# Shaping a nanobody against ribosomal silencing factor RsfS

This site on the ribosomal silencing factor RsfS asked a binder to cover greasy side chains while accommodating the negative charges beside them. The target's F39, W83, L85, L106 and W110 offered nonpolar surface, but the carboxylates of E38, D41, E76 and D87 would be costly to bury without a partner. The structures and binding effects described here all came from computational prediction, and none was measured in a laboratory.

Target sequence: MIEQALIESRNWAEVAFDAADDMQASNIVLLDVQEACEFADYFVILTADSSRQLRALVEDIEEQMSAVGAHLHHVEGTHNSGWILMDYGGVIVHMMGPDERDYYGLENVWPEARRIRIIP

Starting nanobody: QVQLVESGGGLVQPGGSLRLSCAASGITSDLNFPGWYRQAPGKQRELVARSTNDDNTKYADSVKGRFTISRDNDKSTVYLQMNSLKPEDTAVYYCNIIVIDLNGPGIQESWGQGTQVTVSS

Folding the sequences together gives this model.
Amino acid sequence: MIEQALIESRNWAEVAFDAADDMQASNIVLLDVQEACEFADYFVILTADSSRQLRALVEDIEEQMSAVGAHLHHVEGTHNSGWILMDYGGVIVHMMGPDERDYYGLENVWPEARRIRIIP
Amino acid sequence: QVQLVESGGGLVQPGGSLRLSCAASGITSDLNFPGWYRQAPGKQRELVARSTNDDNTKYADSVKGRFTISRDNDKSTVYLQMNSLKPEDTAVYYCNIIVIDLNGPGIQESWGQGTQVTVSS
């Protein structure tokens, strides 16, 4: 049912958010995009300050998401691009460097999107 | 610049079928999510279908089981197969695509001009 899939996506988004916080990423936002972009239910957007931190975040987030049954469908981007995207279907995790975060303004692309959780 | 051109609309009797096509050009990334919206006179535009991964393809409740979104990457074309059409399906149908280009402009959304579908006796 759609309601069960949405509850599951919210739980996965919370897991990714908490994992990012535990790994001390900055500017973490959980964004409800259900009525905005409609190719996902939630974005989790975070800032990482180095390639080393990015690598650690990718590994830890995948470990935590796998533990709760979230299937990783696709990974895009590289450490050189400053933007790594992890696609879990209903949840998309966006890991960005500080400059890329400011340049792309991802959380502002759809005015209809709703910020659910924020860690500065 | 992404450009989308819809075709395949027309007049059809209730219970009939139509297949809408959306020819796409200028797409710069394999990470893209085509979709179809519709707008009936006096109503807000609404999502009909959004192509995602297999587990998260979205359909409006009013069209589930009757409409199917698909794509042919070789032809850069997105389709909407509409079966068991009802008068309530009468609307202008718009192709839409969201493109995520991590090496360029980021997230871009593009719209077609629309194609009329009329379901009437």

Residues are numbered sequentially along each chain, without an antibody numbering scheme. All mutations were in the nanobody, and each design was built from and compared with the reference, the best design up to that point.

## CDR2 and CDR3 around the target's F39

The first design paired N56→G in CDR2 with G104→S in CDR3. N56 had only brushed the target's F39–D41 and G89–G90 loops, while the backbone of G104 hydrogen-bonded to target Y104. The pair was expected to hurt badly, and the complex could not be modelled with confidence. Serine may have disturbed a backbone shape that glycine allowed, though the two mutations could not be separated.

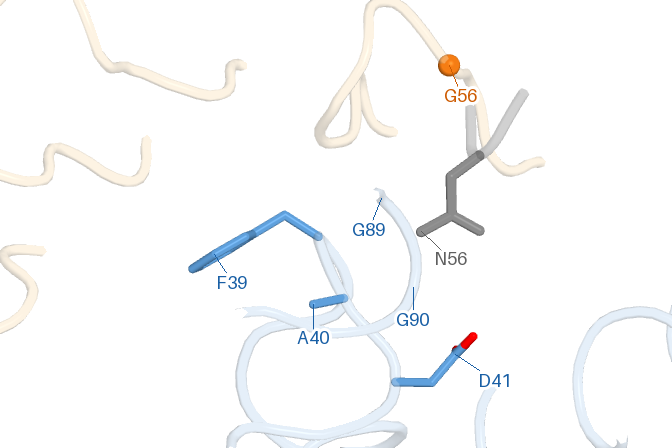
N56→G laid onto the earlier pose near target F39, D41 and G89, with the old side chain gray, the new one orange and target residues blue. Dashes in these pictures mark polar contacts in a single prediction; the description keeps to bonds found in a majority of the models.

In CDR3, I98→L came with E109→D. I98 had rested against target C37, F39 and W110, and E109 had grazed W110. This was a much poorer predicted binder, with no reliable placement. Both swaps preserved chemical character, so shape or reach may have mattered, perhaps the branching of isoleucine between two aromatic rings.

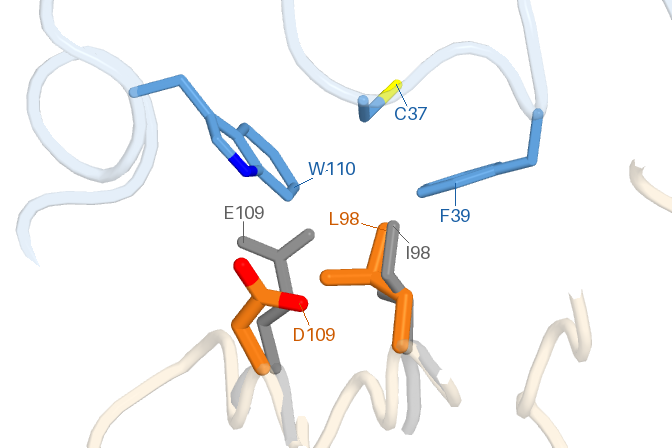
I98→L and E109→D laid onto the earlier pose beside target C37, F39 and W110.

I98→P and L102→N altered that same F39 contact along with a leucine lying on target E76, W83 and L85. Predicted binding fell sharply, and no convincing complex emerged. Proline could have distorted the start of CDR3, or asparagine could have sat poorly on the nonpolar W83 and L85.

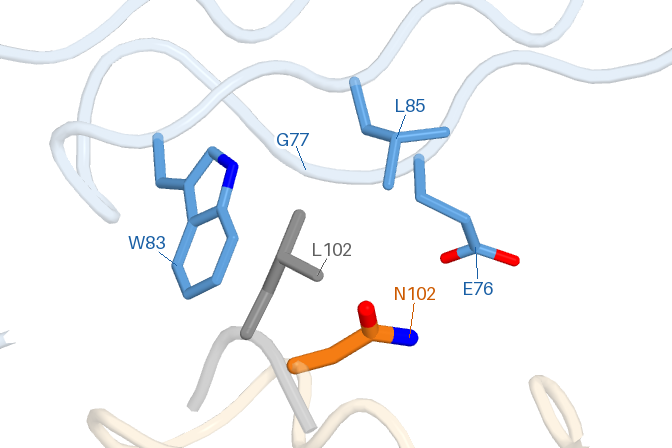
L102→N laid onto the earlier pose near target E76, W83 and L85.

R50→K replaced a CDR2 arginine that leaned on target E38 and F39. Alone, it was expected to hurt severely and left the pose uncertain. Lysine kept the positive charge, and the contacts did not explain so large a loss.

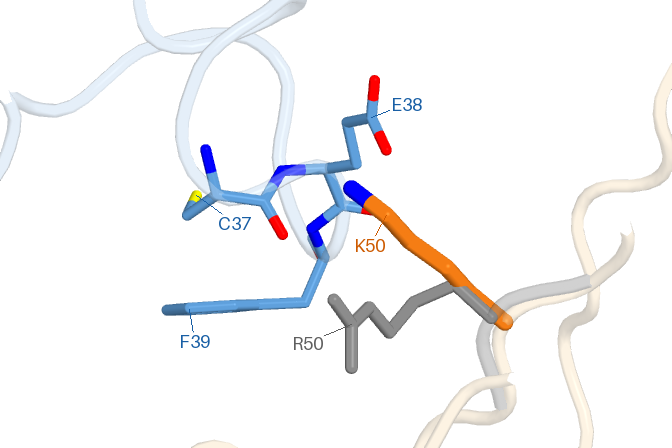
R50→K laid onto the earlier pose beside target C37, E38 and F39.

R50→V changed that arginine again, together with N56→I at the loosely engaged asparagine. The result was a better predicted binder and became the reference. V50 still touched target E38, while I56 made no lasting contact. The nanobody's K58 switched its salt bridge from target D41 to E38, its Y37 lost a hydrogen bond to E38, and its I107 reached target F43. This rearrangement may account for the gain, but neither mutation could be credited alone.

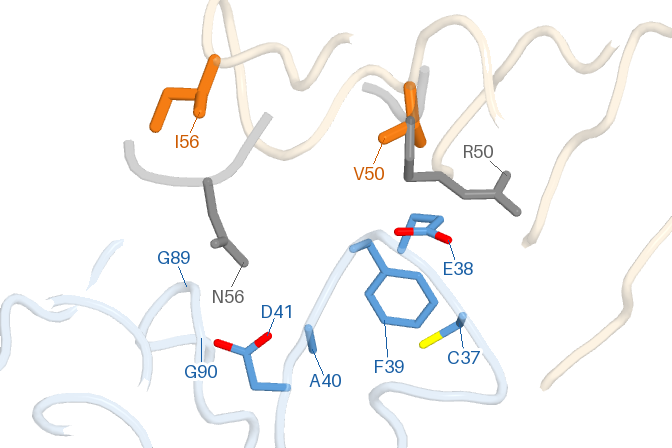
R50→V and N56→I near target E38, F39, D41 and G89.

## CDR3 over the target's W83 and Y104

G106→I added a branched side chain where glycine had just skimmed target W83 and Y104. A large loss of binding was predicted, without a dependable pose. The loop probably lacked room there, or needed glycine's backbone freedom.

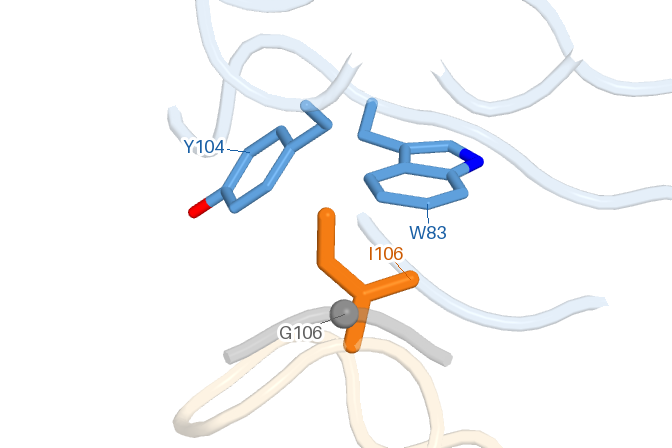
G106→I beside target W83 and Y104.

I98→F and G106→Y placed rings at the contact with target F39 and at that same glycine. Together they were expected to hurt greatly, and the nanobody found no clear position. Crowding was plausible at either site, especially after the result with isoleucine at 106.

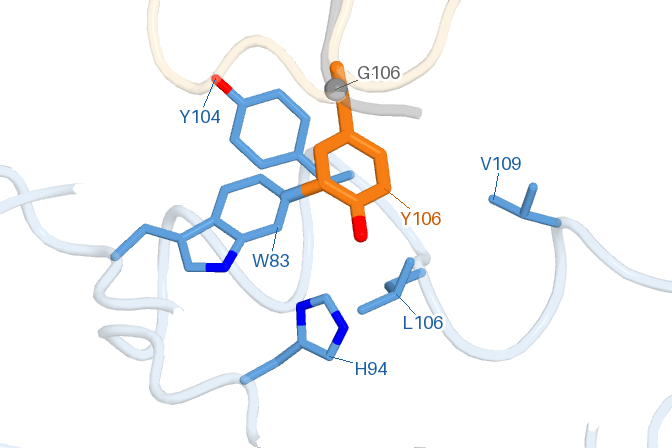
G106→Y near target W83, H94, Y104 and L106.

Another design combined L102→V, G104→A and G106→Y. The leucine had covered target E76, W83 and L85, and both glycines had met target Y104. It was a far poorer predicted binder whose pose remained unresolved. Losing both glycines may have reshaped the loop, and the effect of valine could not be read separately.

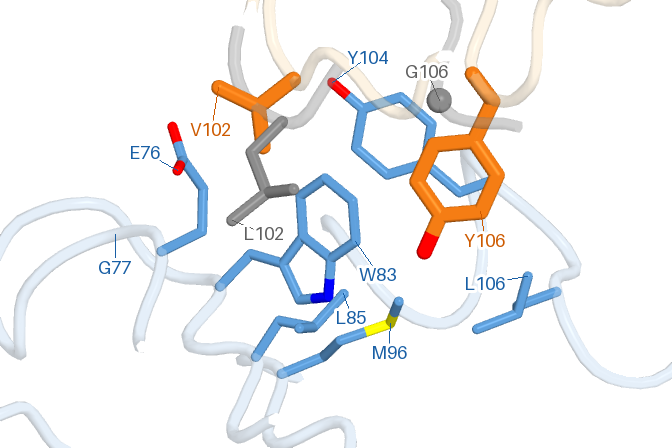
L102→V and G106→Y near target E76, W83, L85 and Y104.

I100→T changed an isoleucine nestled against target F39, W83 and L85. This single mutation was expected to do considerable harm, and no trustworthy complex was obtained. Threonine kept the branching but was smaller and carried a hydroxyl, which probably suited this oily patch poorly.

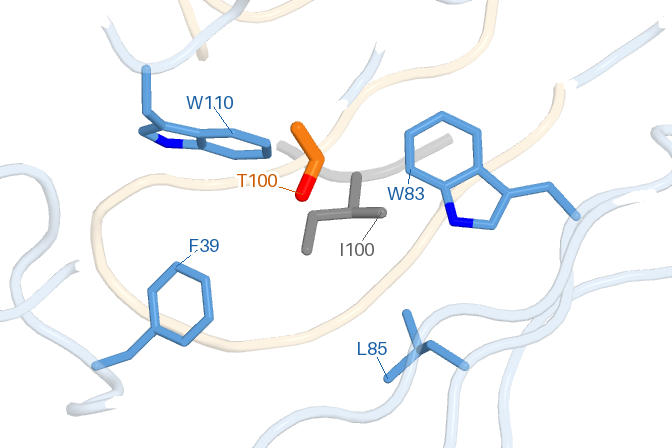
I100→T among target F39, W83, L85 and W110.

## CDR1 and CDR2 along the acidic rim

T52→R lengthened a CDR2 residue that had touched only target F39. It was expected to help, and the design became the reference. R52 formed a salt bridge with target D87, hydrogen-bonded to the backbone of F39 and lay against G89, while the nanobody's I56 picked up target H73. A long cationic side chain seemed to reach polar partners that threonine could not.

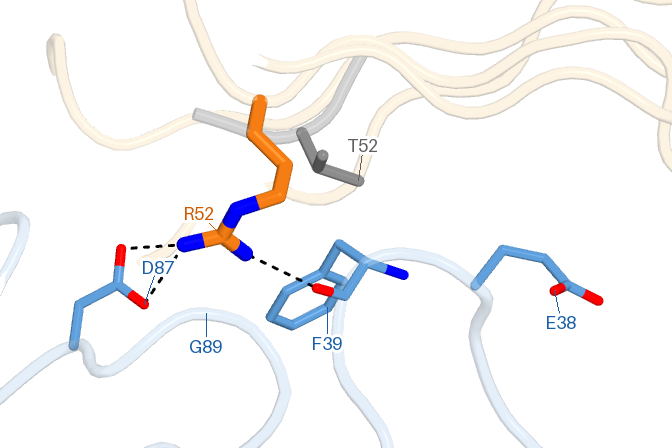
T52→R near target E38, F39, D87 and G89.

L31→Y, V50→R and L102→P spanned all three CDRs. L31 had contacted target E76 and L85, and V50 had touched E38. L102 had covered target E76, W83 and L85, with a backbone hydrogen bond to Y104. The combination was a better predicted binder and took over as the reference.

The pose shifted. Y31 kept the leucine's partners, added target H74 and hydrogen-bonded to D87. The restored R50 formed a salt bridge with target E38, and P102 retained the leucine's packing while adding G77. The nanobody's R52 gave up target D87 and the F39 backbone for a salt bridge with D41, its Y37 regained the hydrogen bond to E38, and its N53 made a backbone hydrogen bond to H73. Fuller pairing of the acids was a likely benefit, though no one mutation was isolated.

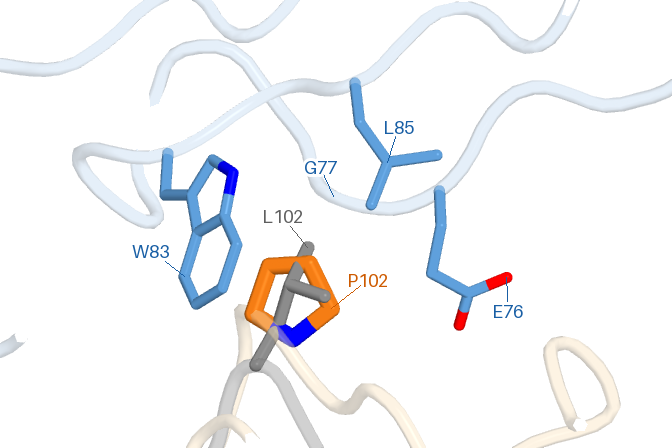
L102→P beside target E76, G77, W83 and L85.

F33→Y and R52→G changed two residues resting on target F39, of which R52 also touched A40 and paired with D41. Predicted binding was much poorer. Y33 stayed on F39 and hydrogen-bonded to target D87, but G52 made no steady contact. The nanobody also lost R50's salt bridge to target E38 and N53's backbone bond to H73. Removing the arginine was the likelier cause, given its earlier benefit, although tyrosine could have contributed.

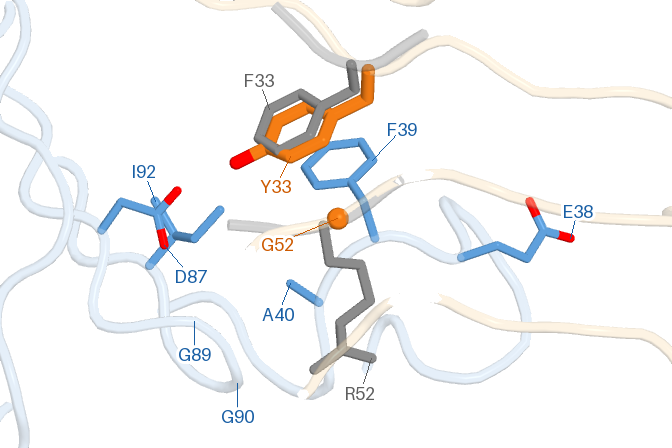
R52→G and F33→Y near target E38, F39, A40 and D87.

## The CDR3 tip and the CDR2 turn

N103→D put a charge on a residue that lightly touched target E76, G77, T78 and S81. It was expected to make little difference, and the reference stood. D103 grazed only S81, suggesting a position too peripheral for the charge to matter.

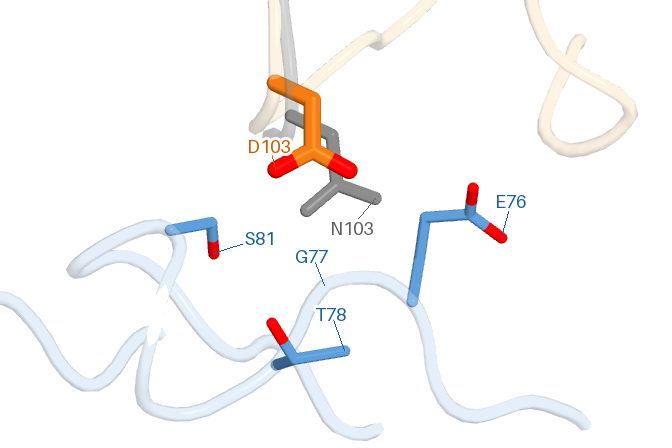
N103→D near target E76, G77, T78 and S81.

I100→H, G104→R and G106→Y altered the isoleucine on target F39 and W83 and the two glycines by target Y104. They made a much poorer predicted binder. H100 only brushed target W83 and H94, and neither R104 nor Y106 held a contact. The nanobody's P102 and I107 also lost target G77 and L106, respectively, as if the bulkier, more polar loop could no longer settle onto the surface.

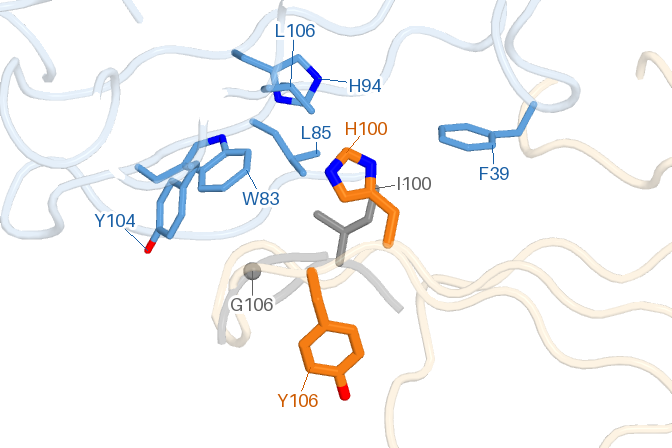
I100→H and G106→Y near target F39, W83, H94 and Y104.

R52→L, N53→D and D54→V rewrote the CDR2 turn. R52 had paired with target D41, N53 had hydrogen-bonded to H73 and D87, and D54 to the backbone of G90. The set was expected to hurt substantially. L52 kept only target F39, D53 made a hydrogen bond to H73, and V54 had no stable partner. The design probably suffered from dismantling this polar network and perhaps from placing an acid near target D87.

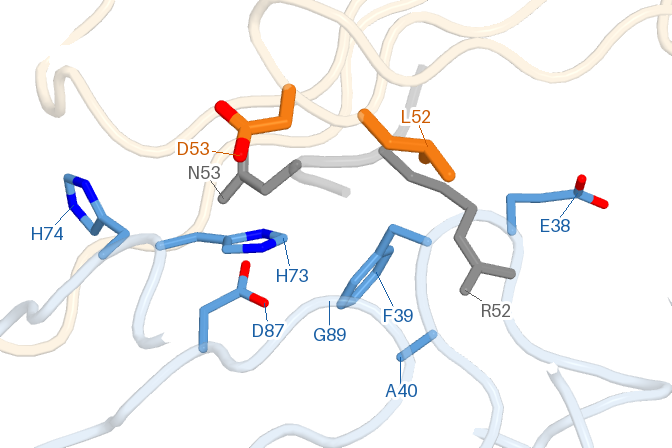
R52→L and N53→D near target F39, A40, H73 and D87.

## The whole interface

The best design was the reference reached with L31→Y, V50→R and L102→P. With arginine back at 50, it differed from the start by L31→Y, T52→R, N56→I and L102→P. It was a far better predicted binder than the starting nanobody, and its interface was modelled with confidence.

Final nanobody: QVQLVESGGGLVQPGGSLRLSCAASGITSDYNFPGWYRQAPGKQRELVARSRNDDITKYADSVKGRFTISRDNDKSTVYLQMNSLKPEDTAVYYCNIIVIDPNGPGIQESWGQGTQVTVSS

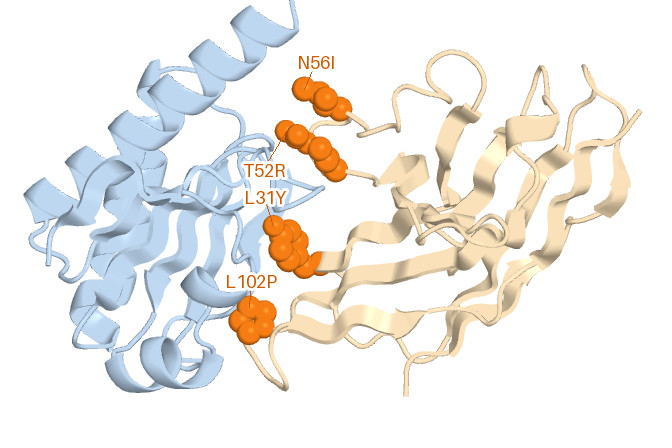
The whole final complex, with the target pale blue, the nanobody pale orange and side chains that differ from the start as orange spheres.

The predictions favored a nonpolar core, with the binder's F33, I98 and I100 on target F39, I100 and P102 on W83, and I107 on L106, V109 and W110. Around it they favored partners for the target's acids: the binder's R52 for D41, Y31 and N53 for D87, and Y37 and R50 for E38. The clearest single gain came from arginine at 52, whereas position 50 also accepted valine in one combination.

The predictions argued against a polar residue at binder position 100, lysine at 50, bulk at 106 and stripping the polar groups from 52–54. They also favored keeping I98 and G104, although those were only ever changed alongside other residues.